Tuning an antibody against a LytTR family regulator

The target is a LytTR family transcriptional regulator from Fibrella rubiginis, or possibly one domain of it. The antibody Fv sits on a site made of strands, loops and part of a helix, where positively charged side chains mingle with small hydrophobic ones. All structures and binding effects here are computed rather than measured, so they may be mistaken.

The target sequence is: MPKQGQQQLAVSELVYLRSEGNYTWLFWTNGQQTLLPRTLKYVEAKLPANAFVRLHRHHTVNSSHVVGVCQKVTGLVVRLSNGQSLVVARRRRSQILKQFQSLYERLENRP

The starting antibody is: VH: QVQLQQSGPELVRPGVSVKISCKGSGYTFTDYHIHWVKQSHAESLEWIGVIETDDGDTNYNQKFKDKATMTVDISSSTAYLELARLTSEDSAIYYCARESEDETLIDYWGQGTLVTVSS VL: DIVMTQTPKFLLVSAGDKVTITCKASQSLIKWVTWYQQKPGQSPKLLIYYTSFRHTGVPDRFTGSGYGTDFTFTISTVQAEDLAVYFCQQDLGRTMTFGGGTKVEIK

Folding the sequences together gives this model.
Amino acid sequence: MPKQGQQQLAVSELVYLRSEGNYTWLFWTNGQQTLLPRTLKYVEAKLPANAFVRLHRHHTVNSSHVVGVCQKVTGLVVRLSNGQSLVVARRRRSQILKQFQSLYERLENRP
Amino acid sequence: QVQLQQSGPELVRPGVSVKISCKGSGYTFTDYHIHWVKQSHAESLEWIGVIETDDGDTNYNQKFKDKATMTVDISSSTAYLELARLTSEDSAIYYCARESEDETLIDYWGQGTLVTVSS
Amino acid sequence: DIVMTQTPKFLLVSAGDKVTITCKASQSLIKWVTWYQQKPGQSPKLLIYYTSFRHTGVPDRFTGSGYGTDFTFTISTVQAEDLAVYFCQQDLGRTMTFGGGTKVEIK
């Protein structure tokens, strides 16, 4: 994994990846962001198997940083430990629901 | 740099239809959903629905299901709202707004299109 | 539909005052509340999302808090440029809904 500055960051501190053309942004728990001159697919191939999941053509998340899954008006979203929420591609919704079923936040039932 | 440019004001008679346009520029149009919102007066915002710009899939507020039709033209990066069989209750400002995929938020609104239905 | 009951409907305040606006939802939103500002003659502008996160460029004087059904929006030290109508919004139900708005005027 690429390193940022003088500090080696563990994969466990990587929250999610976002594609930007042929580049990939890495978002870390400490709030830092790293830009790599590599595609999302390329970066994903270097990550531990089963630790990251693709939500969307632009987003891959660390499973350990998923803190909730919620059905919104526009579809299924994944809520992350850094406060961000990312949409799940329609074709991936059932996979994500299965994987994170225990974190599902129901709206149709009353508190 | 991001713009959602809406078509100009409409003054129409009851019973006709109107079609409002919303052209997105300065961003990748098909990466964002487009919402439509009605503002009847300063403190009255009503959600009409959302359209996914990449395939045209829609989700309507049931209140507007028989009133509104949302479409997109990807080649022109333009979303449309058609309002049918207009009455005076349809007089309002209509906004398009885009939803950010990265943060699942409505992060930019068009300037609004005033529709006035006169007898 | 989830009803968003926003209070107060109107505030007349002096510059430097603290403004507090509340929204109560008819069912739990967890933390999925968004706040917008609409200045006179303008379209709405995103201020706060997911209860408490400020959108890019939003000044620190705008804050939000809450959980479940009770949400609060605060302007810590109101300025003349904050004259606007403020709306809460939810997008978890089948239908996105807005609060009734709070008009803030500066005397």

Numbering runs sequentially along each chain. Each candidate is compared with the parent, the best design so far, which changes only when a candidate improves on it.

What does heavy-chain Asp31Ser/light-chain Gly93Arg do, when the aspartate makes a salt bridge with target Arg57 and a hydrogen bond to target His58, and the glycine just grazes target Val73? The candidate is predicted to bind worse, and its placement is uncertain. Losing an acid or adding a base could each be unwelcome on this basic surface.

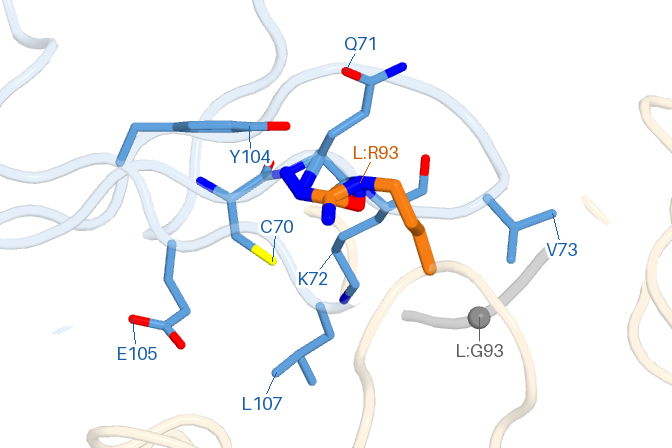
Light-chain Gly93Arg is shown near target Gln71, Lys72 and Val73, with the old residue gray, the new side chain orange and target residues blue. The close-ups each come from a single predicted structure, whose polar contacts are dashed; the text counts only contacts that most of the models share.

How about heavy-chain Thr30Val/light-chain Tyr50Phe, where the threonine hardly reaches target Arg57 and the tyrosine both rests against and hydrogen-bonds to target Arg79? The predicted effect is negative, with no reliable structure to inspect. Both substitutions remove a hydroxyl. The tyrosine's is the likelier loss, though neither is tested alone.

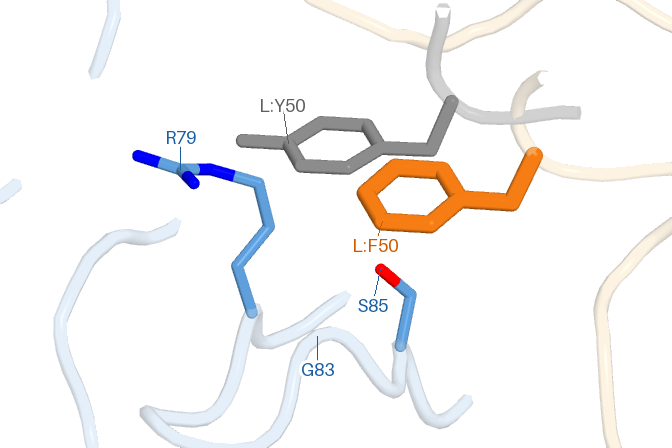
Light-chain Tyr50Phe is shown with target Arg79, Gly83 and Ser85.

Light-chain Asp91 lies against target Lys72 and Val73, with a salt bridge to the first and a backbone hydrogen bond to the second. What follows from Asp91Lys? It is expected to hurt badly, and the antibody can no longer be placed with confidence. Reversing the charge probably turns attraction to target Lys72 into repulsion.

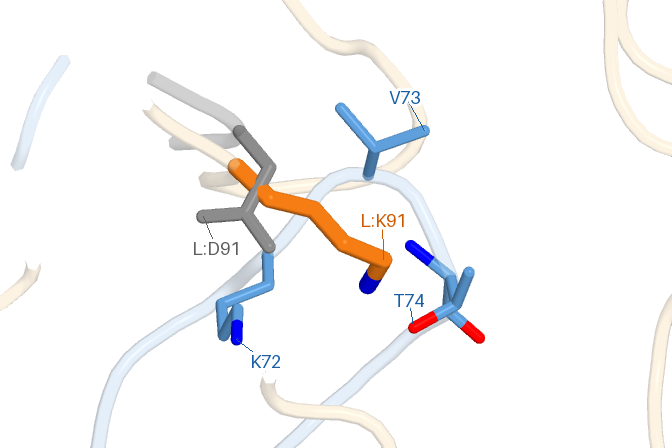
Light-chain Asp91Lys is laid onto the parent's pose beside target Lys72, Val73 and Thr74.

Heavy-chain His33 rests on target Thr74, so what happens with a different ring, in His33Phe? This candidate is predicted to bind better and becomes the parent. Phenylalanine keeps that contact and also reaches target Val87, suggesting that a larger, less polar ring suits their methyl groups. Elsewhere, some packing is lost, while backbone hydrogen bonds appear from heavy-chain Glu101 to target Val87 and from light-chain Gly93 to target Gln71.

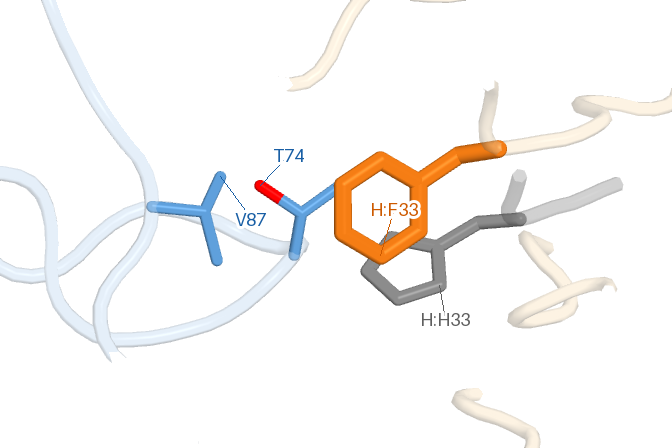
Heavy-chain His33Phe is shown with target Thr74 and Val87.

What of light-chain Leu92Tyr, replacing a leucine that now nestles against target Cys70 and Leu107? The predicted effect is strongly negative. No dependable pose emerges, but a rigid ring with a polar tip may fit poorly in the space that leucine fills.

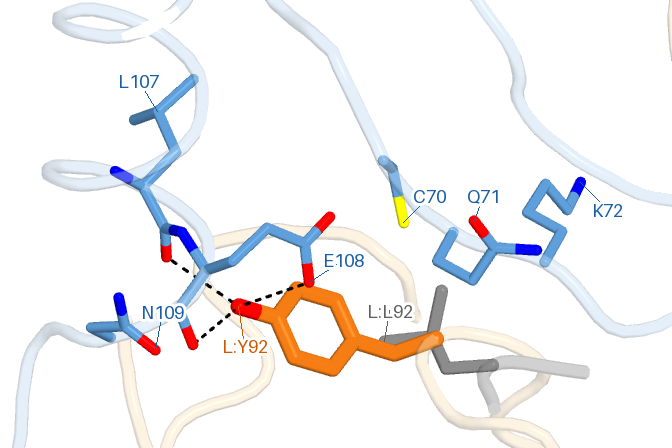
Light-chain Leu92Tyr is shown near target Cys70, Lys72 and Leu107.

Heavy-chain Val50 touches target Thr74, and heavy-chain Glu101 shares a backbone hydrogen bond with target Val87. How does Val50Tyr/Glu101Tyr fare? It is predicted to bind far worse, and its contacts cannot be assigned reliably. Crowding is a plausible cause, especially in place of the small valine, but either tyrosine could be responsible.

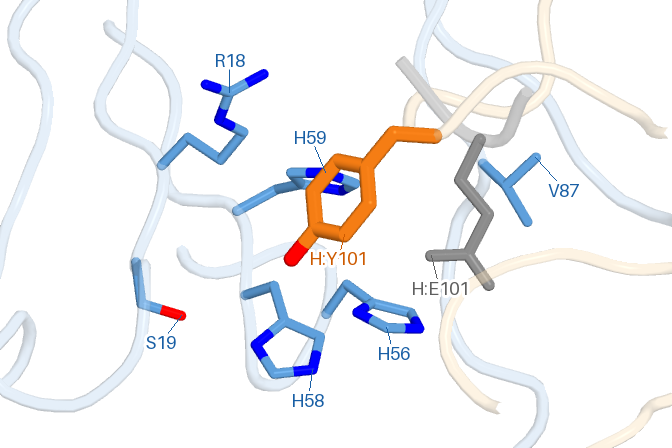
Heavy-chain Glu101Tyr is laid onto the parent's pose near target His56, His58, His59 and Val87.

Does light-chain Ile30Val matter, trimming a side chain that leans on target Glu105? Predicted binding is about the same, and the parent stays. Valine makes the same contact, so the extra carbon of isoleucine seems to contribute little.

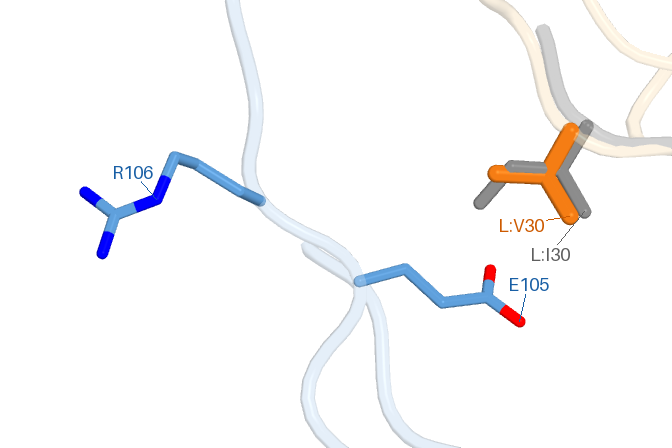
Light-chain Ile30Val is shown with target Glu105 and Arg106.

What about heavy-chain Asp57Tyr/light-chain Ile30Asn, which replaces that isoleucine along with an aspartate that touches and forms a salt bridge with target Arg90? The pair is expected to help, and both substitutions are carried forward. Tyrosine gives up the salt bridge but still lies against the arginine. Asparagine hydrogen-bonds to target Glu105 and touches target Leu107, while light-chain Gln27 gains a hydrogen bond to target Asn109. An amide is a natural partner for a carboxylate, as an aromatic ring is for arginine, so the gain could come from either or both.

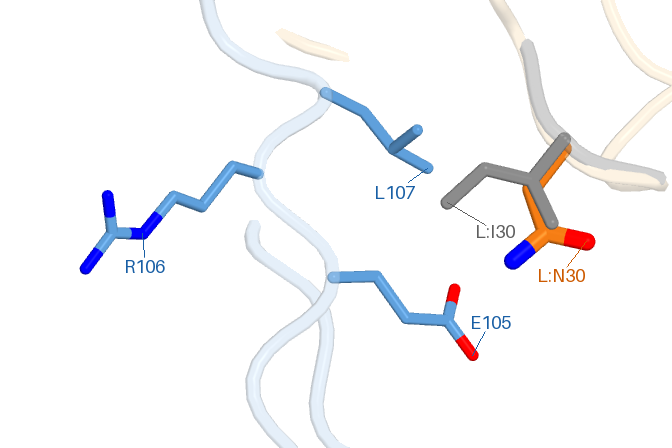
Light-chain Ile30Asn is shown with target Glu105, Arg106 and Leu107.

In this parent, heavy-chain Asp31 only brushes target His58, while heavy-chain Phe33 covers target Thr74 and Val87. Where does Asp31Ala/Phe33Val lead? The candidate is predicted to bind much worse. Alanine still brushes the histidine, but the new valine loses target Val87 and scarcely reaches Thr74. The missing ring is the likelier cause, although losing the acid may also count.

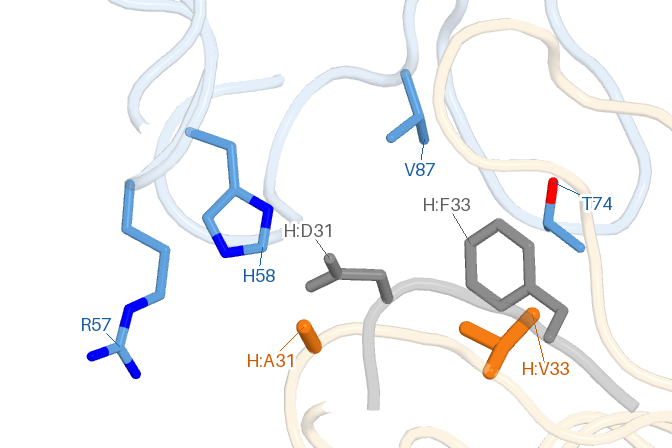
Heavy-chain Asp31Ala/Phe33Val is shown with target Arg57, His58, Thr74 and Val87.

Light-chain Ser28 makes only glancing contact with target Leu107, so what does Ser28Met do? The predicted effect is roughly neutral, and serine is retained. Methionine also just skims the leucine, which suggests that its extra length finds little to hold at this edge of the interface.

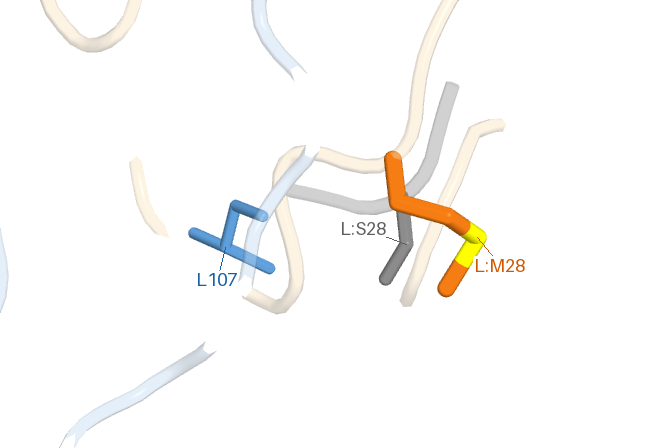
Light-chain Ser28Met is shown with target Leu107.

What if that serine changes together with the ring on target Thr74 and Val87, in heavy-chain Phe33Tyr/light-chain Ser28Lys? Binding is expected to stay much as it is, so neither substitution is kept. Tyrosine preserves the ring's contacts, and lysine remains at the fringe of target Leu107. The added hydroxyl appears to be tolerated.

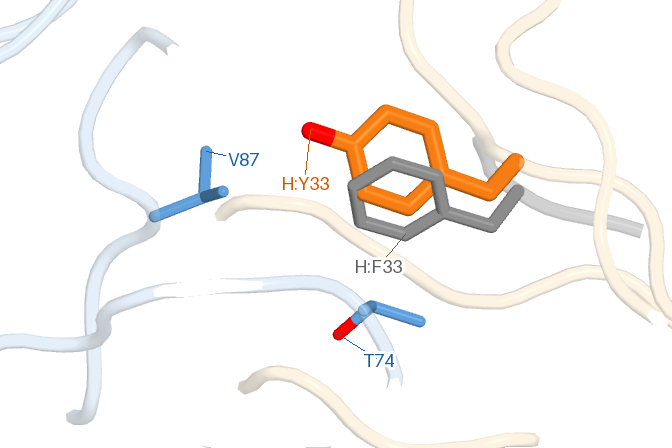
Heavy-chain Phe33Tyr is shown with target Thr74 and Val87.

Light-chain Asp91 still pairs with target Lys72 and bonds to the backbone of target Val73. How does the small, uncharged Asp91Ser compare? It is expected to hurt. Serine keeps the contacts with target Val73 but loses those with Lys72, and heavy-chain Thr104 also loses a hydrogen bond to that lysine. Light-chain Gln27 lets go of target Asn109 as well. The backbone bond apparently cannot make up for the missing charge pair.

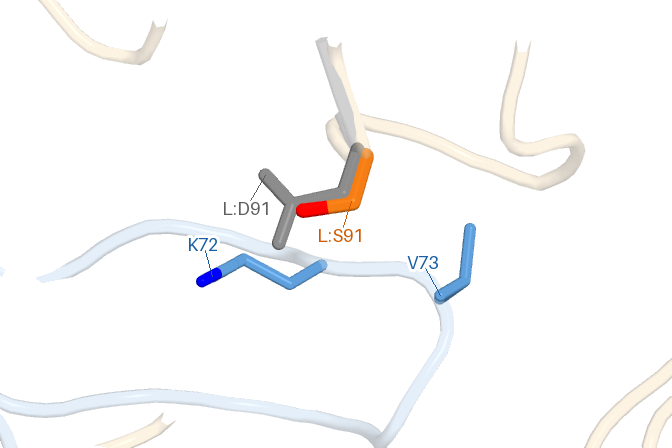
Light-chain Asp91Ser is shown with target Lys72 and Val73.

And light-chain Asp91Thr, at the same spot beside target Lys72 and Val73? This candidate is predicted to bind far worse and has no trustworthy pose. Like serine, threonine lacks the charge, and its branch close to the backbone may also disturb the loop's fit.

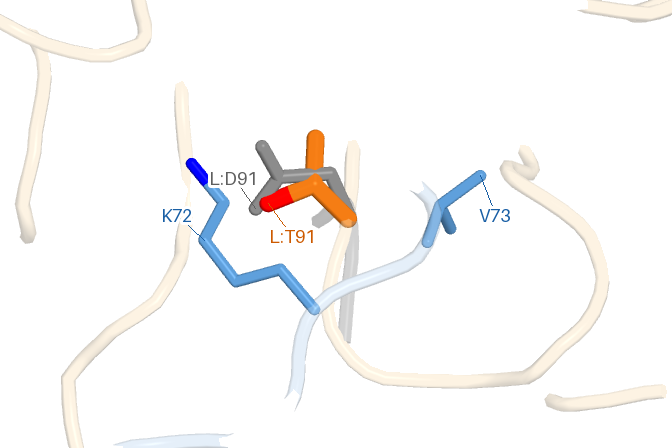
Light-chain Asp91Thr is shown with target Lys72 and Val73.

Heavy-chain Tyr57 lies against target Arg90, while heavy-chain Glu101 hydrogen-bonds to target His56 and, backbone to backbone, to target Val87. What comes of Tyr57Glu/Glu101Ile? Little change in binding is predicted, and the parent stands. The new glutamate forms a salt bridge with target Arg90. Isoleucine keeps the backbone bond and touches target His56, His58, His59 and Val87, but heavy-chain Thr104 loses its hydrogen bonding to target Lys72. Gains and losses may cancel.

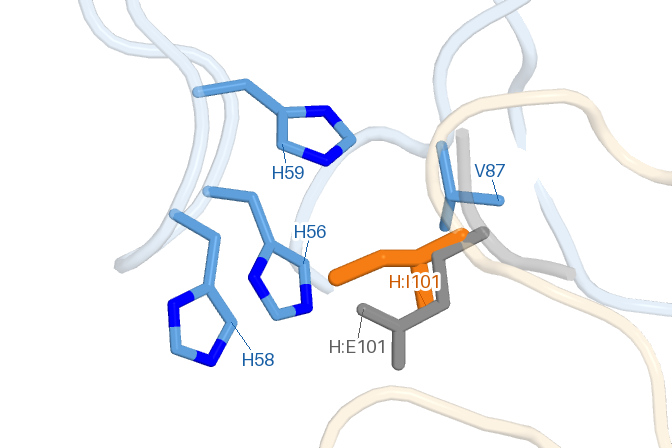
Heavy-chain Glu101Ile is shown with target His56, His58, His59 and Val87.

What does heavy-chain Glu101Met do alone, replacing the same glutamate bonded to target His56 and Val87? The predicted effect is positive, and the candidate becomes the parent. Methionine drops the bond to the histidine, keeps the backbone bond and settles against target Val87. A flexible nonpolar chain probably suits that valine, enough to outweigh the loss of heavy-chain Thr104's backbone bond to target Lys72 and light-chain Gln27's contacts with target Asn109.

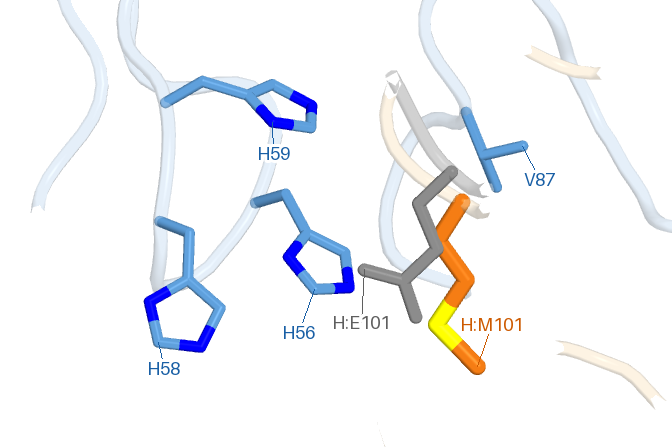
Heavy-chain Glu101Met is shown with target His56, His58, His59 and Val87.

The best design overall carries heavy-chain His33Phe/Asp57Tyr/Glu101Met and light-chain Ile30Asn. It is predicted to bind far better than the starting antibody, and its interface is modelled with confidence.

Its sequence is: VH: QVQLQQSGPELVRPGVSVKISCKGSGYTFTDYFIHWVKQSHAESLEWIGVIETDDGYTNYNQKFKDKATMTVDISSSTAYLELARLTSEDSAIYYCARESMDETLIDYWGQGTLVTVSS VL: DIVMTQTPKFLLVSAGDKVTITCKASQSLNKWVTWYQQKPGQSPKLLIYYTSFRHTGVPDRFTGSGYGTDFTFTISTVQAEDLAVYFCQQDLGRTMTFGGGTKVEIK

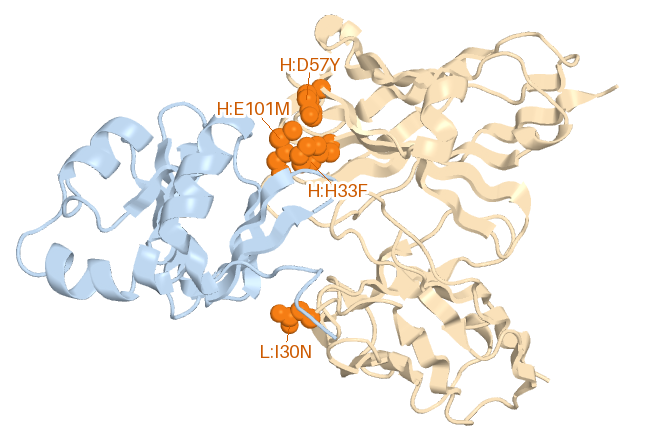
The whole final complex is shown with the target pale blue, the antibody pale orange and the side chains that differ from the start as orange spheres.

What, then, does this target want from a binder? The predictions favor aspartate at light-chain position 91, facing target Lys72, where every replacement tried is expected to hurt. They also favor hydrophobic cover for target Thr74 and Val87, from an aromatic ring at heavy-chain position 33 and methionine at heavy-chain position 101. Heavy-chain Tyr57 against target Arg90 and light-chain Asn30 are supported only as a pair, and the asparagine's contacts do not persist in the final model.

Around these positions, the modelled interface sets heavy-chain acids against target arginines: Asp31 and Asp54 meet Arg57, Glu52 and Asp55 meet Arg90, and Asp102 meets Arg18. Heavy-chain Thr104 and light-chain Trp32 and Tyr50 lie across the target's strands. Most of these contacts are untested, while light-chain position 28 appears tolerant of change.

The predictions argue against neutralizing or reversing the charge of light-chain Asp91, and against tyrosine in place of light-chain Leu92. Less certainly, because the substitutions come in pairs, they discourage shrinking heavy-chain Phe33, removing the acid of heavy-chain Asp31, placing tyrosines at heavy-chain positions 50 and 101, removing the hydroxyl of light-chain Tyr50, and putting arginine at light-chain position 93.